The target is a galectin from *Spodoptera*, and the sequence shown may be one domain of it.

Target sequence: MYTTIMNPGTPSTIAIPGGIFPGQIIRFKGSTPLAARRFGIDFQYNKNIAFHFNPRFTDGHIVRNHYISGLWGNEETSGGLPLTRGSSFEIVFVCHYDRFKVMLNGEHFTDFMHRVPFHRITHIDVSHDVIIDEIDFEGTPPPKDYLSNDAEGVCGPY

Starting binder, a 65-residue minibinder: FLADLPADPDDERLPRHVRVYRRMIRIAQELDRIAGERGDEEALEAIERLFELIEEIKERLAAAQ

Here is the predicted structure of the unmutated complex.
């Protein structure tokens, strides 16, 4: 399955076609202004943020966190900031059962262990100093009988 | 906390406590999918609290290190 959203604008809120599932790949292609301070990509449901992905050029790192019931959790800030102001980028999120895997410009950046059930995520919010040219939603949803197959490795490929 | 759980083959390269958290998350994700399909609001709330508990335990173990 493959769906592309072109030039969604910033800020924007994008419904995730078909929802989030294990093995799904979500690819962002875009750039930042030369004077970019920070930008955000948030995986959301209702008023909550399941995964806040926040490159901060002014601080030199990428903040990852969650926001549930009006409260931020503990920040993850490891790995530095391998993105360059004013340059094009590719950011890839791969949903695994237990985590999001994040790739920046073709290189693994971090794993973010799910803090919120990923099945609840319905939208992506894009905010602040970023221009998104394209969001690609790729992957095949697992078989409908998910739980009955867990023992054999439906969850194993990723 | 769950350090005594057996290692899965794919988890072998990770610290034991991380492998336990990943396993708990995998189970909780499936329960959440089923609860959502059934519209079981009580189960959905309980699962949310389970994820919050996992985060709290991770935080406590990190602080103890």
């Amino acid at each position: 399955m493959y769906t592309t959203i072109m030039n969604p604008g910033t800020p924007s809120t994008i419904a995730i076609p078909g929802g989030i599932f294990p093995g799904q790949i979500i690819r962002f292609k875009g750039s930042t202004p030369l004077a970019a301070r920070r930008f955000g990509i948030d995986f959301q449901y209702n008023k909550n943020i399941a995964f806040h992905f926040n490159p901060r050029f002014t601080d030199g790192h990428i903040v990852r966190n969650h926001y549930i019931s009006g409260l931020w959790g503990n920040e993850e800030t490891s790995g530095g900031l391998p993105l360059t102001r004013g340059s094009s980028f590719e950011i890839v999120f791969v949903c695994h059962y237990d985590r999001f895997k994040v790739m920046l410009n073709g290189e693994h950046f971090t794993d973010f262990m799910h803090r919120v059930p990923f099945h609840r995520i319905t939208h992506i919010d894009v905010s602040h100093d970023v221009i998104i040219d394209e969001i690609d939603f790729e992957g095949t949803p697992p078989p409908k009988d998910y739980l009955s197959n867990d023992a054999e490795g439906v969850c194993g490929p990723y | 906390f769950l350090a005594d759980l057996p290692a899965d083959p794919d988890d072998e390269r990770l610290p034991r406590h991380v492998r336990v958290y990943r396993r708990m998350i995998r189970i909780a994700q499936e329960l959440d999918r089923i609860a959502g399909e059934r519209g079981d609001e009580e189960a959905l709330e309980a699962i949310e609290r389970l994820f919050e508990l996992i985060e709290e335990i991770k935080e406590r173990l990190a602080a103890a290190q």

The structures described here are computed models, and the verdict on whether each change strengthens, weakens or leaves binding alone is likewise a calculation, not a measurement.

The first round makes the double swap p.Phe51Ile/p.Glu59Trp in helix 2 of the binder, and it ranks far worse than the parent sequence, here the starting design. In the parent, binder Phe51 lies against target His114, Arg115, Val116 and Pro117, while Glu59 hydrogen-bonds to target Asn74. Ile51 keeps all of those neighbors except His114. Trp59 rests on Asn74 and Glu76 but has no hydrogen bond to either. The binder also shifts, and Ile25 loses target Met113. A likely factor is the exchange of a polar, hydrogen-bonding side chain for a bulky, mostly nonpolar one beside polar Asn74, though the pair cannot be separated here. The starting design remains the parent.

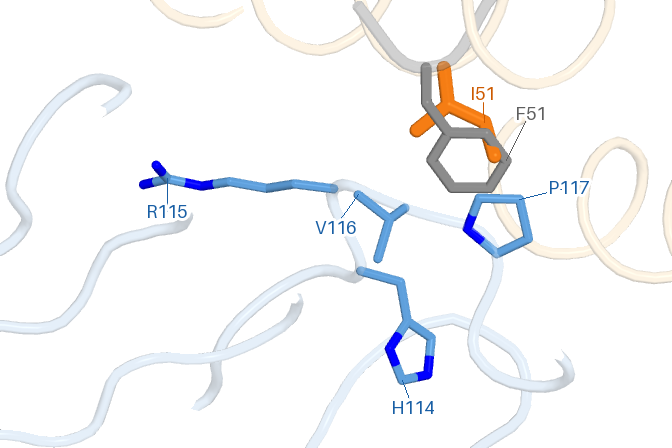
Binder p.Phe51Ile beside target His114, Arg115, Val116 and Pro117, with the old side chain in gray, the new one in orange and the target's residues in blue. Only one of the repeated predictions is pictured each time, with dashes for its possible hydrogen bonds; only those that persist from model to model count as bonds in the text.

Next comes p.Asp32Asn/p.Glu59Lys, one swap in each helix, and the calculation strongly disfavors it. Binder Asp32, in helix 1, sits against target Pro117 and forms a salt bridge with target Arg120. Glu59 again supplies the hydrogen bond to target Asn74. For the double variant the model finds no placement reliable enough to read new contacts from. Asparagine is close to aspartate in size but carries no charge, so it cannot form the salt bridge with Arg120; that loss probably contributes. How much Lys59 adds is unknown. The parent sequence is unchanged.

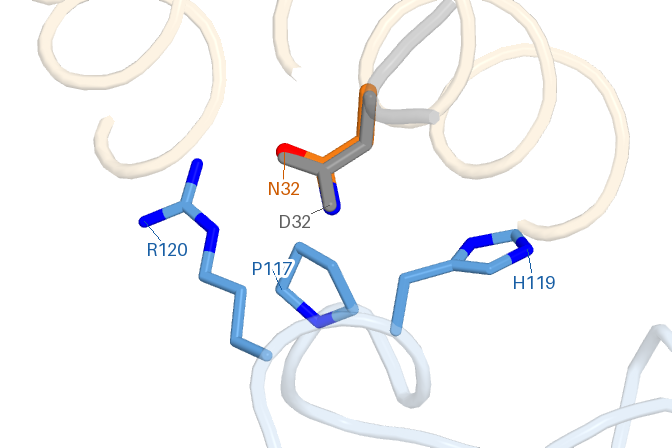
Binder p.Asp32Asn, laid onto the earlier design's pose, near target Pro117, His119 and Arg120.

With p.Tyr21Phe/p.Glu55Tyr, computed binding goes down. Tyr21, in helix 1 of the binder, packs against target Met113, and Glu55, in helix 2, pairs its negative charge with target Arg115. After the swap the binder settles differently, and neither Phe21 nor Tyr55 holds a lasting contact with the target. Tyrosine at 55 has no negative charge to offer Arg115, which may account for part of the drop. The two swaps were made together, so Phe21 may share the blame. The starting design still stands as parent.

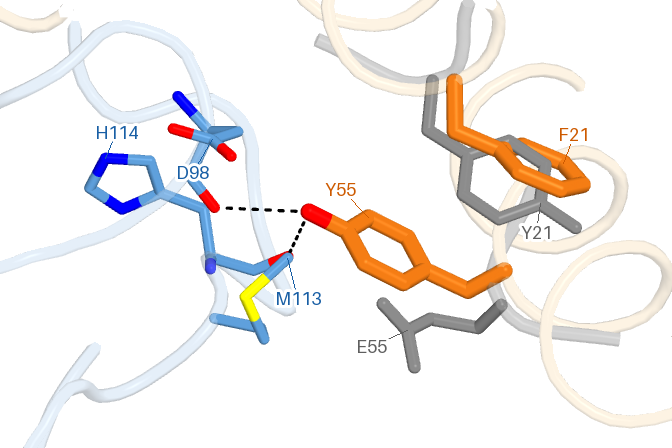
Binder p.Glu55Tyr and p.Tyr21Phe, with the old binder laid onto the new pose, near target Asp98, Met113 and His114.

A single swap in helix 1, p.Gln29Asn, ranks better than the parent sequence. Gln29 of the binder touches target Tyr97, Pro117 and Phe118; its side chain hydrogen-bonds to the backbone of Tyr97 and Phe118, and its own backbone hydrogen-bonds to His119. Asn29 keeps every one of those hydrogen bonds while giving up the packing on Tyr97 and Pro117. The pose shifts, and Glu55 loses its salt bridge with target Arg115. One reading is that the shorter amide does the same polar work with less bulk. The Asn29 design becomes the parent.

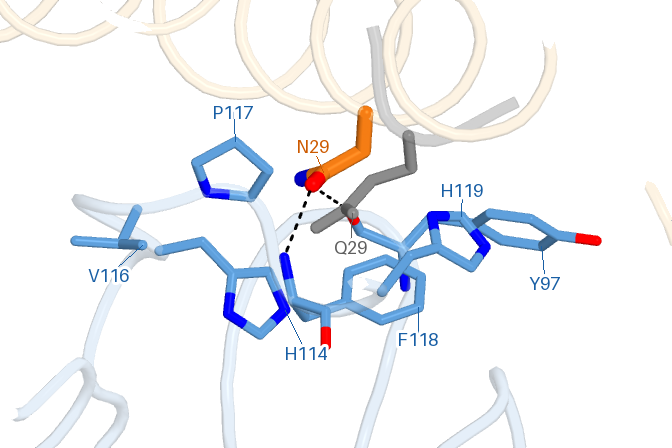
Binder p.Gln29Asn among target Tyr97, His114, Val116, Pro117, Phe118 and His119.

The round that follows tries p.Asp32Glu/p.Lys58Val, which is computed to be highly unfavorable. In the current parent, Asp32 packs on target Pro117 and Arg120 and keeps its salt bridge with Arg120. Lys58, in helix 2, forms a salt bridge with target Glu76 while lying near the like charge of target Arg115. The variant yields no trustworthy pose, so its contacts cannot be compared. Valine is uncharged and cannot pair with Glu76, a plausible part of the loss. Glutamate keeps the negative charge but is longer than aspartate, so if it too is at fault, charge alone does not satisfy this site. The Asn29 design is retained.

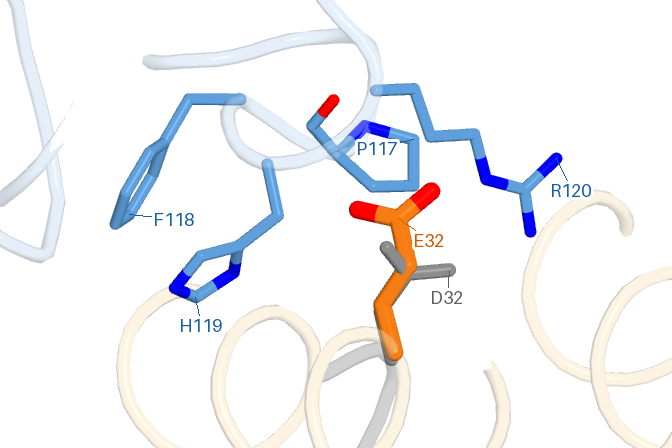
Binder p.Asp32Glu, laid onto the earlier design's pose, near target Pro117, Phe118, His119 and Arg120.

The double swap p.His17Asp/p.Glu59Gln is favored by the calculation. Residue 17, in helix 1 of the binder, has no lasting target contact either before or after. Residue 59 only grazes target Asn74 in both versions. The differences lie elsewhere: the pose moves, the backbones of binder Ala3 and Leu5 hydrogen-bond to target Asp111, and Leu5 packs on target Met113. In exchange, Arg26 leaves target Asp98 and Asn29 loses its hydrogen bond to the backbone of Tyr97. The new contacts near the binder's start may help, but neither swap can be credited individually. Both are carried forward in the new parent.

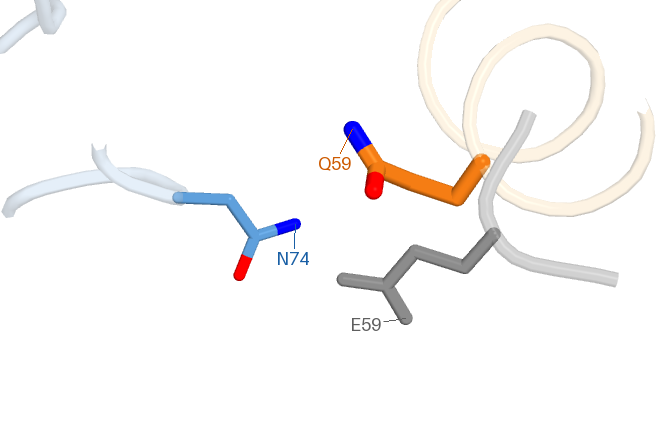
Binder p.Glu59Gln beside target Asn74.

Now p.Ala7Ile, a lone swap in the loop ahead of helix 1, ranks worse. Ala7 of the binder makes only glancing contact with target Arg99, and Ile7 has no steady contact at all. The binder shifts again: Ala3 and Leu5 lose their hydrogen bonds to target Asp111, and Leu5 leaves Met113. There are gains too, with Arg22 packing on target Arg99 and forming a salt bridge with Asp111, and Asn29 recovering the backbone of Tyr97. Isoleucine's extra bulk perhaps disturbs how this loop settles, at a cost the new contacts do not repay. The parent keeps Ala7.

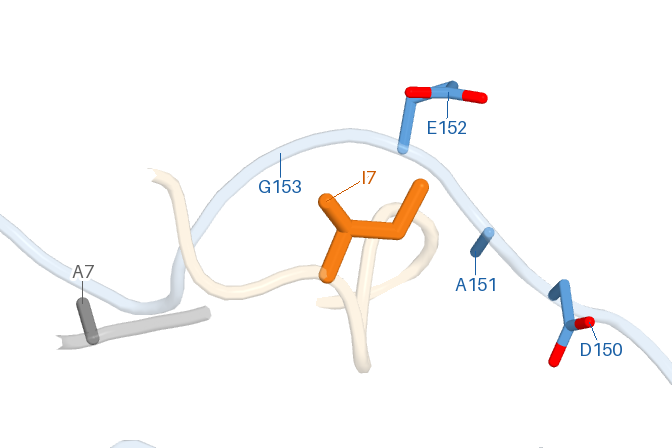
Binder p.Ala7Ile, with the old binder laid onto the new pose, near target Asp150, Ala151, Glu152 and Gly153.

Position 51 is tested alone with p.Phe51Pro, and the result is far worse. Phe51 packs on target His114, Arg115, Val116 and Pro117; Pro51 still reaches the last three. Elsewhere, binder Asp8 gains a salt bridge with target Arg99 and Glu48 a hydrogen bond to target Tyr45, while the contacts of Ala3 and Leu5 disappear. Proline is a poor fit within a helix, having no backbone N–H to give, and it also lacks the aromatic ring. Either could explain the loss. Phe51 stays in the parent sequence.

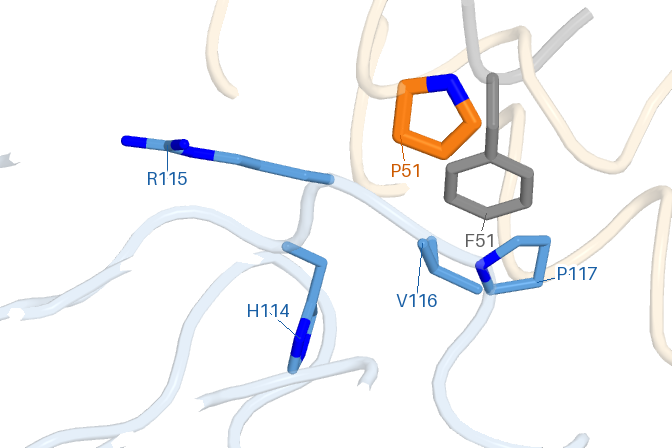
Binder p.Phe51Pro against target His114, Arg115, Val116 and Pro117.

Three swaps arrive together in p.Leu14Phe/p.Pro15Ala/p.Lys58Arg, and the set ranks better. Residues 14 and 15, in helix 1, have no steady target contact before or after. Arg58 does what Lys58 did: it forms a salt bridge with target Glu76 and remains close to the like-charged Arg115. The contacts of Ala3 and Leu5 with Asp111 and Met113 vanish here as well, so they are not essential to a better ranking. Nothing in the listed contacts explains the gain, and no one swap can claim it. All three enter the parent.

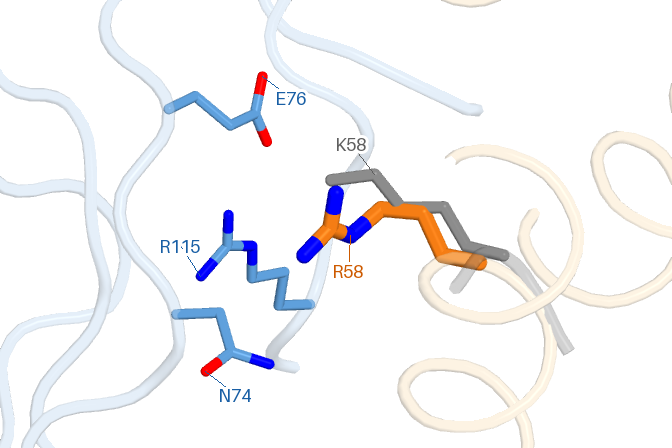
Binder p.Lys58Arg near target Asn74, Glu76 and Arg115.

For p.Arg33His, a single swap in helix 1, computed binding is essentially unchanged. Binder Arg33 packs on target His119; His33 does the same and adds a hydrogen bond to it. Phe1 also gains packing on target Met113, and Glu30 on target Leu147. These additions bring no predicted advantage, perhaps because the smaller histidine merely replaces one adequate contact with another. The parent keeps Arg33.

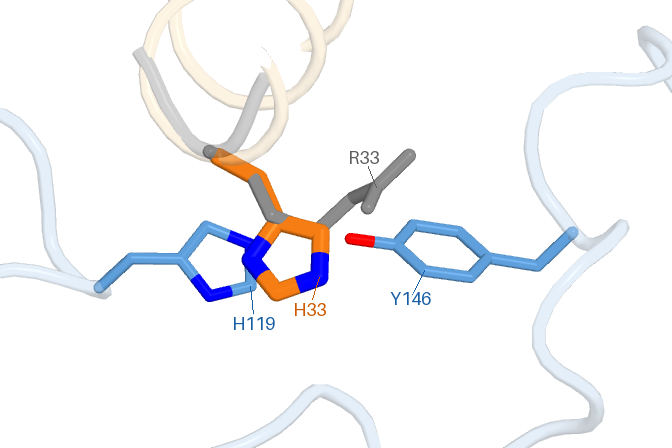
Binder p.Arg33His beside target His119 and Tyr146.

The pair p.Asp32Asn/p.Glu48Val is strongly disfavored by the calculation. In the parent, Asp32 from helix 1 and Glu48 from helix 2 both pack on target Arg120 and both form salt bridges with it. The variant has no dependable pose. Neither asparagine nor valine is charged, so both partners of Arg120 are removed at once, a likely reason for the fall. The separate cost of losing Glu48 remains unmeasured by this pair. The parent is unaltered.

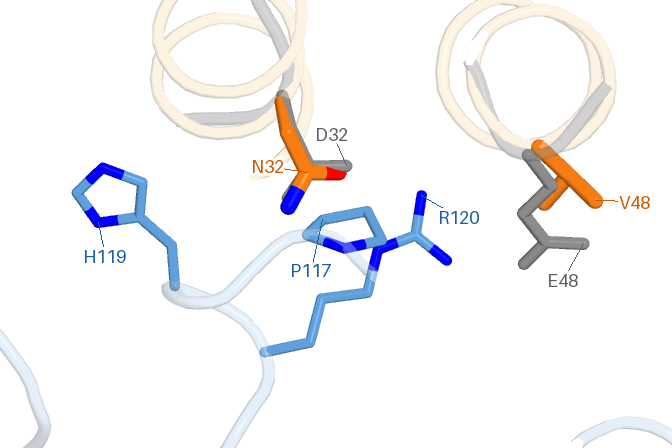
Binder p.Asp32Asn and p.Glu48Val, laid onto the earlier design's pose, near target Pro117, His119 and Arg120.

With p.Phe51Met/p.Arg58Asn, both in helix 2, the ranking is far worse. Met51 packs on target Arg115, Val116 and Pro117, as Phe51 does, and also touches His114. Asn58, however, has no lasting target contact, so the salt bridge with Glu76 is gone. The missing charge at 58 probably matters, while the fuller contact list at 51 shows that counting neighbors does not settle how well a side chain fits. The parent retains Phe51 and Arg58.

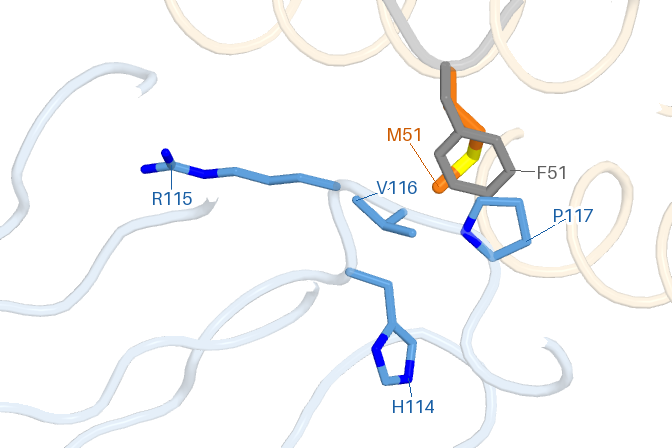
Binder p.Phe51Met against target His114, Arg115, Val116 and Pro117.

Position 32 is then changed by itself, as p.Asp32Leu, and this too ranks far worse. Asp32 packs on target Pro117 and Arg120 and forms the salt bridge with Arg120; the leucine variant gives no confident placement. Leucine is nonpolar and cannot answer Arg120's positive charge, the simplest explanation for the loss. Because nothing else changes, the penalty belongs to this swap alone. Asp32 is kept.

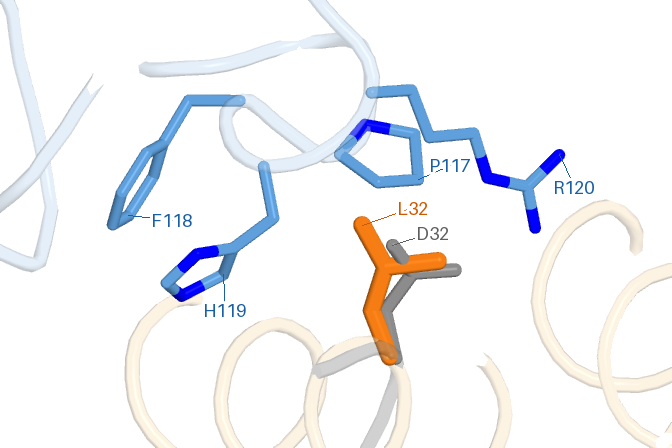
Binder p.Asp32Leu, laid onto the earlier design's pose, near target Pro117, Phe118, His119 and Arg120.

The triple swap p.Arg22Gln/p.Arg33Tyr/p.Phe51Tyr is computed to be unfavorable. Arg22 of the binder forms a salt bridge with target Asp98 and packs on Met113; Gln22 keeps only a hydrogen bond to Asp98. Tyr33 holds target His119 and adds Tyr146, and Tyr51 retains Arg115, Val116 and Pro117. Arg26 gains packing on target Asp150, but Glu55 loses its contact and salt bridge with Arg115. The weakened charge pairing is a reasonable suspect, though the share of each swap is unknown. The parent carries on unchanged.

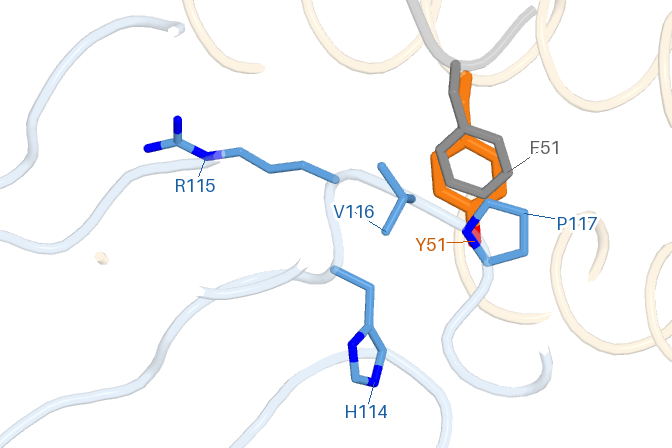
Binder p.Phe51Tyr against target His114, Arg115, Val116 and Pro117.

Another triple, p.Arg22Lys/p.Ile25Asn/p.Leu44Trp, ranks far worse. Lys22 still packs on target Met113 but loses the salt bridge with Asp98. Ile25 packs on target Asp98, Met113 and His114; Asn25 keeps Asp98 and hydrogen-bonds to the backbone of His114, but no longer packs on Met113. Trp44 preserves both the packing on Arg120 and the backbone hydrogen bond to it. Putting a polar side chain where a nonpolar one met Met113 may be costly, but the three effects cannot be untangled. The parent holds.

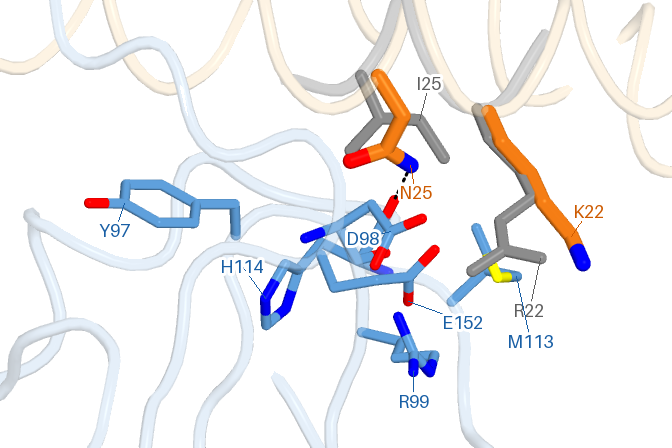
Binder p.Ile25Asn and p.Arg22Lys near target Tyr97, Asp98, Arg99, Met113, His114 and Glu152.

In p.Glu55His/p.Gln59Arg, both swaps fall in helix 2, and computed binding drops sharply. His55 still packs on target Arg115 but lacks the salt bridge that Glu55 makes. Arg59 merely brushes target Asn74, where Gln59 has a hydrogen bond. New packing of Arg33 on target Tyr146 and of Phe51 on His114 does not compensate. Histidine has no negative charge to set against Arg115, a probable contributor. The parent is again kept.

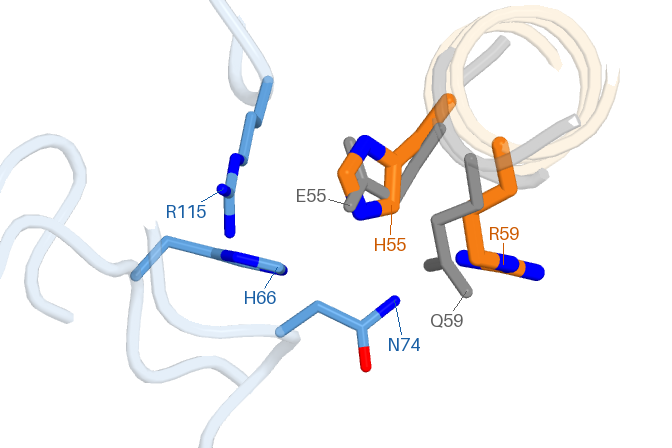
Binder p.Glu55His and p.Gln59Arg near target His66, Asn74 and Arg115.

The best design overall is therefore the parent that emerged from p.Leu14Phe/p.Pro15Ala/p.Lys58Arg, which also carries p.His17Asp, p.Gln29Asn and p.Glu59Gln. It ranks far better than the starting design.

Best binder: FLADLPADPDDERFARDVRVYRRMIRIANELDRIAGERGDEEALEAIERLFELIEEIRQRLAAAQ

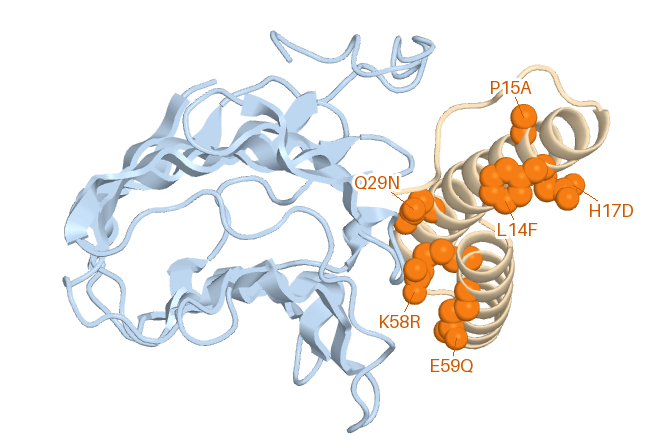
The whole final complex, with the target in pale blue, the binder in pale orange and the side chains that differ from the start as orange spheres.

What this target wants, as the predictions have it, is a two-helix surface that matches its charges around a nonpolar center. The firmest preference is aspartate at binder position 32, facing target Arg120: leucine alone is heavily penalized, and asparagine and glutamate fail in combinations. Glu48 meets the same arginine, but its own value is untested. Phenylalanine is favored at 51, against target Arg115, Val116 and Pro117; proline alone fails badly, and isoleucine, methionine and tyrosine all appear in losing sets.

At 29, a compact amide that reaches the target's backbone is preferred. The predictions also favor a negative charge at 55 for target Arg115, a positive one at 58 for Glu76, arginine at 22 for Asp98, and a nonpolar residue at 25 near Met113, though the evidence for these comes from combined swaps. Position 59, by Asn74, appears to suit glutamine, while tryptophan, lysine and arginine there all belong to losing pairs. Position 33 tolerates arginine or histidine, and the loop at 7 favors small alanine over isoleucine. The things to avoid are uncharged residues where the target offers a charge, proline within helix 2 at position 51, and the assumption that more contacts mean a better predicted binder.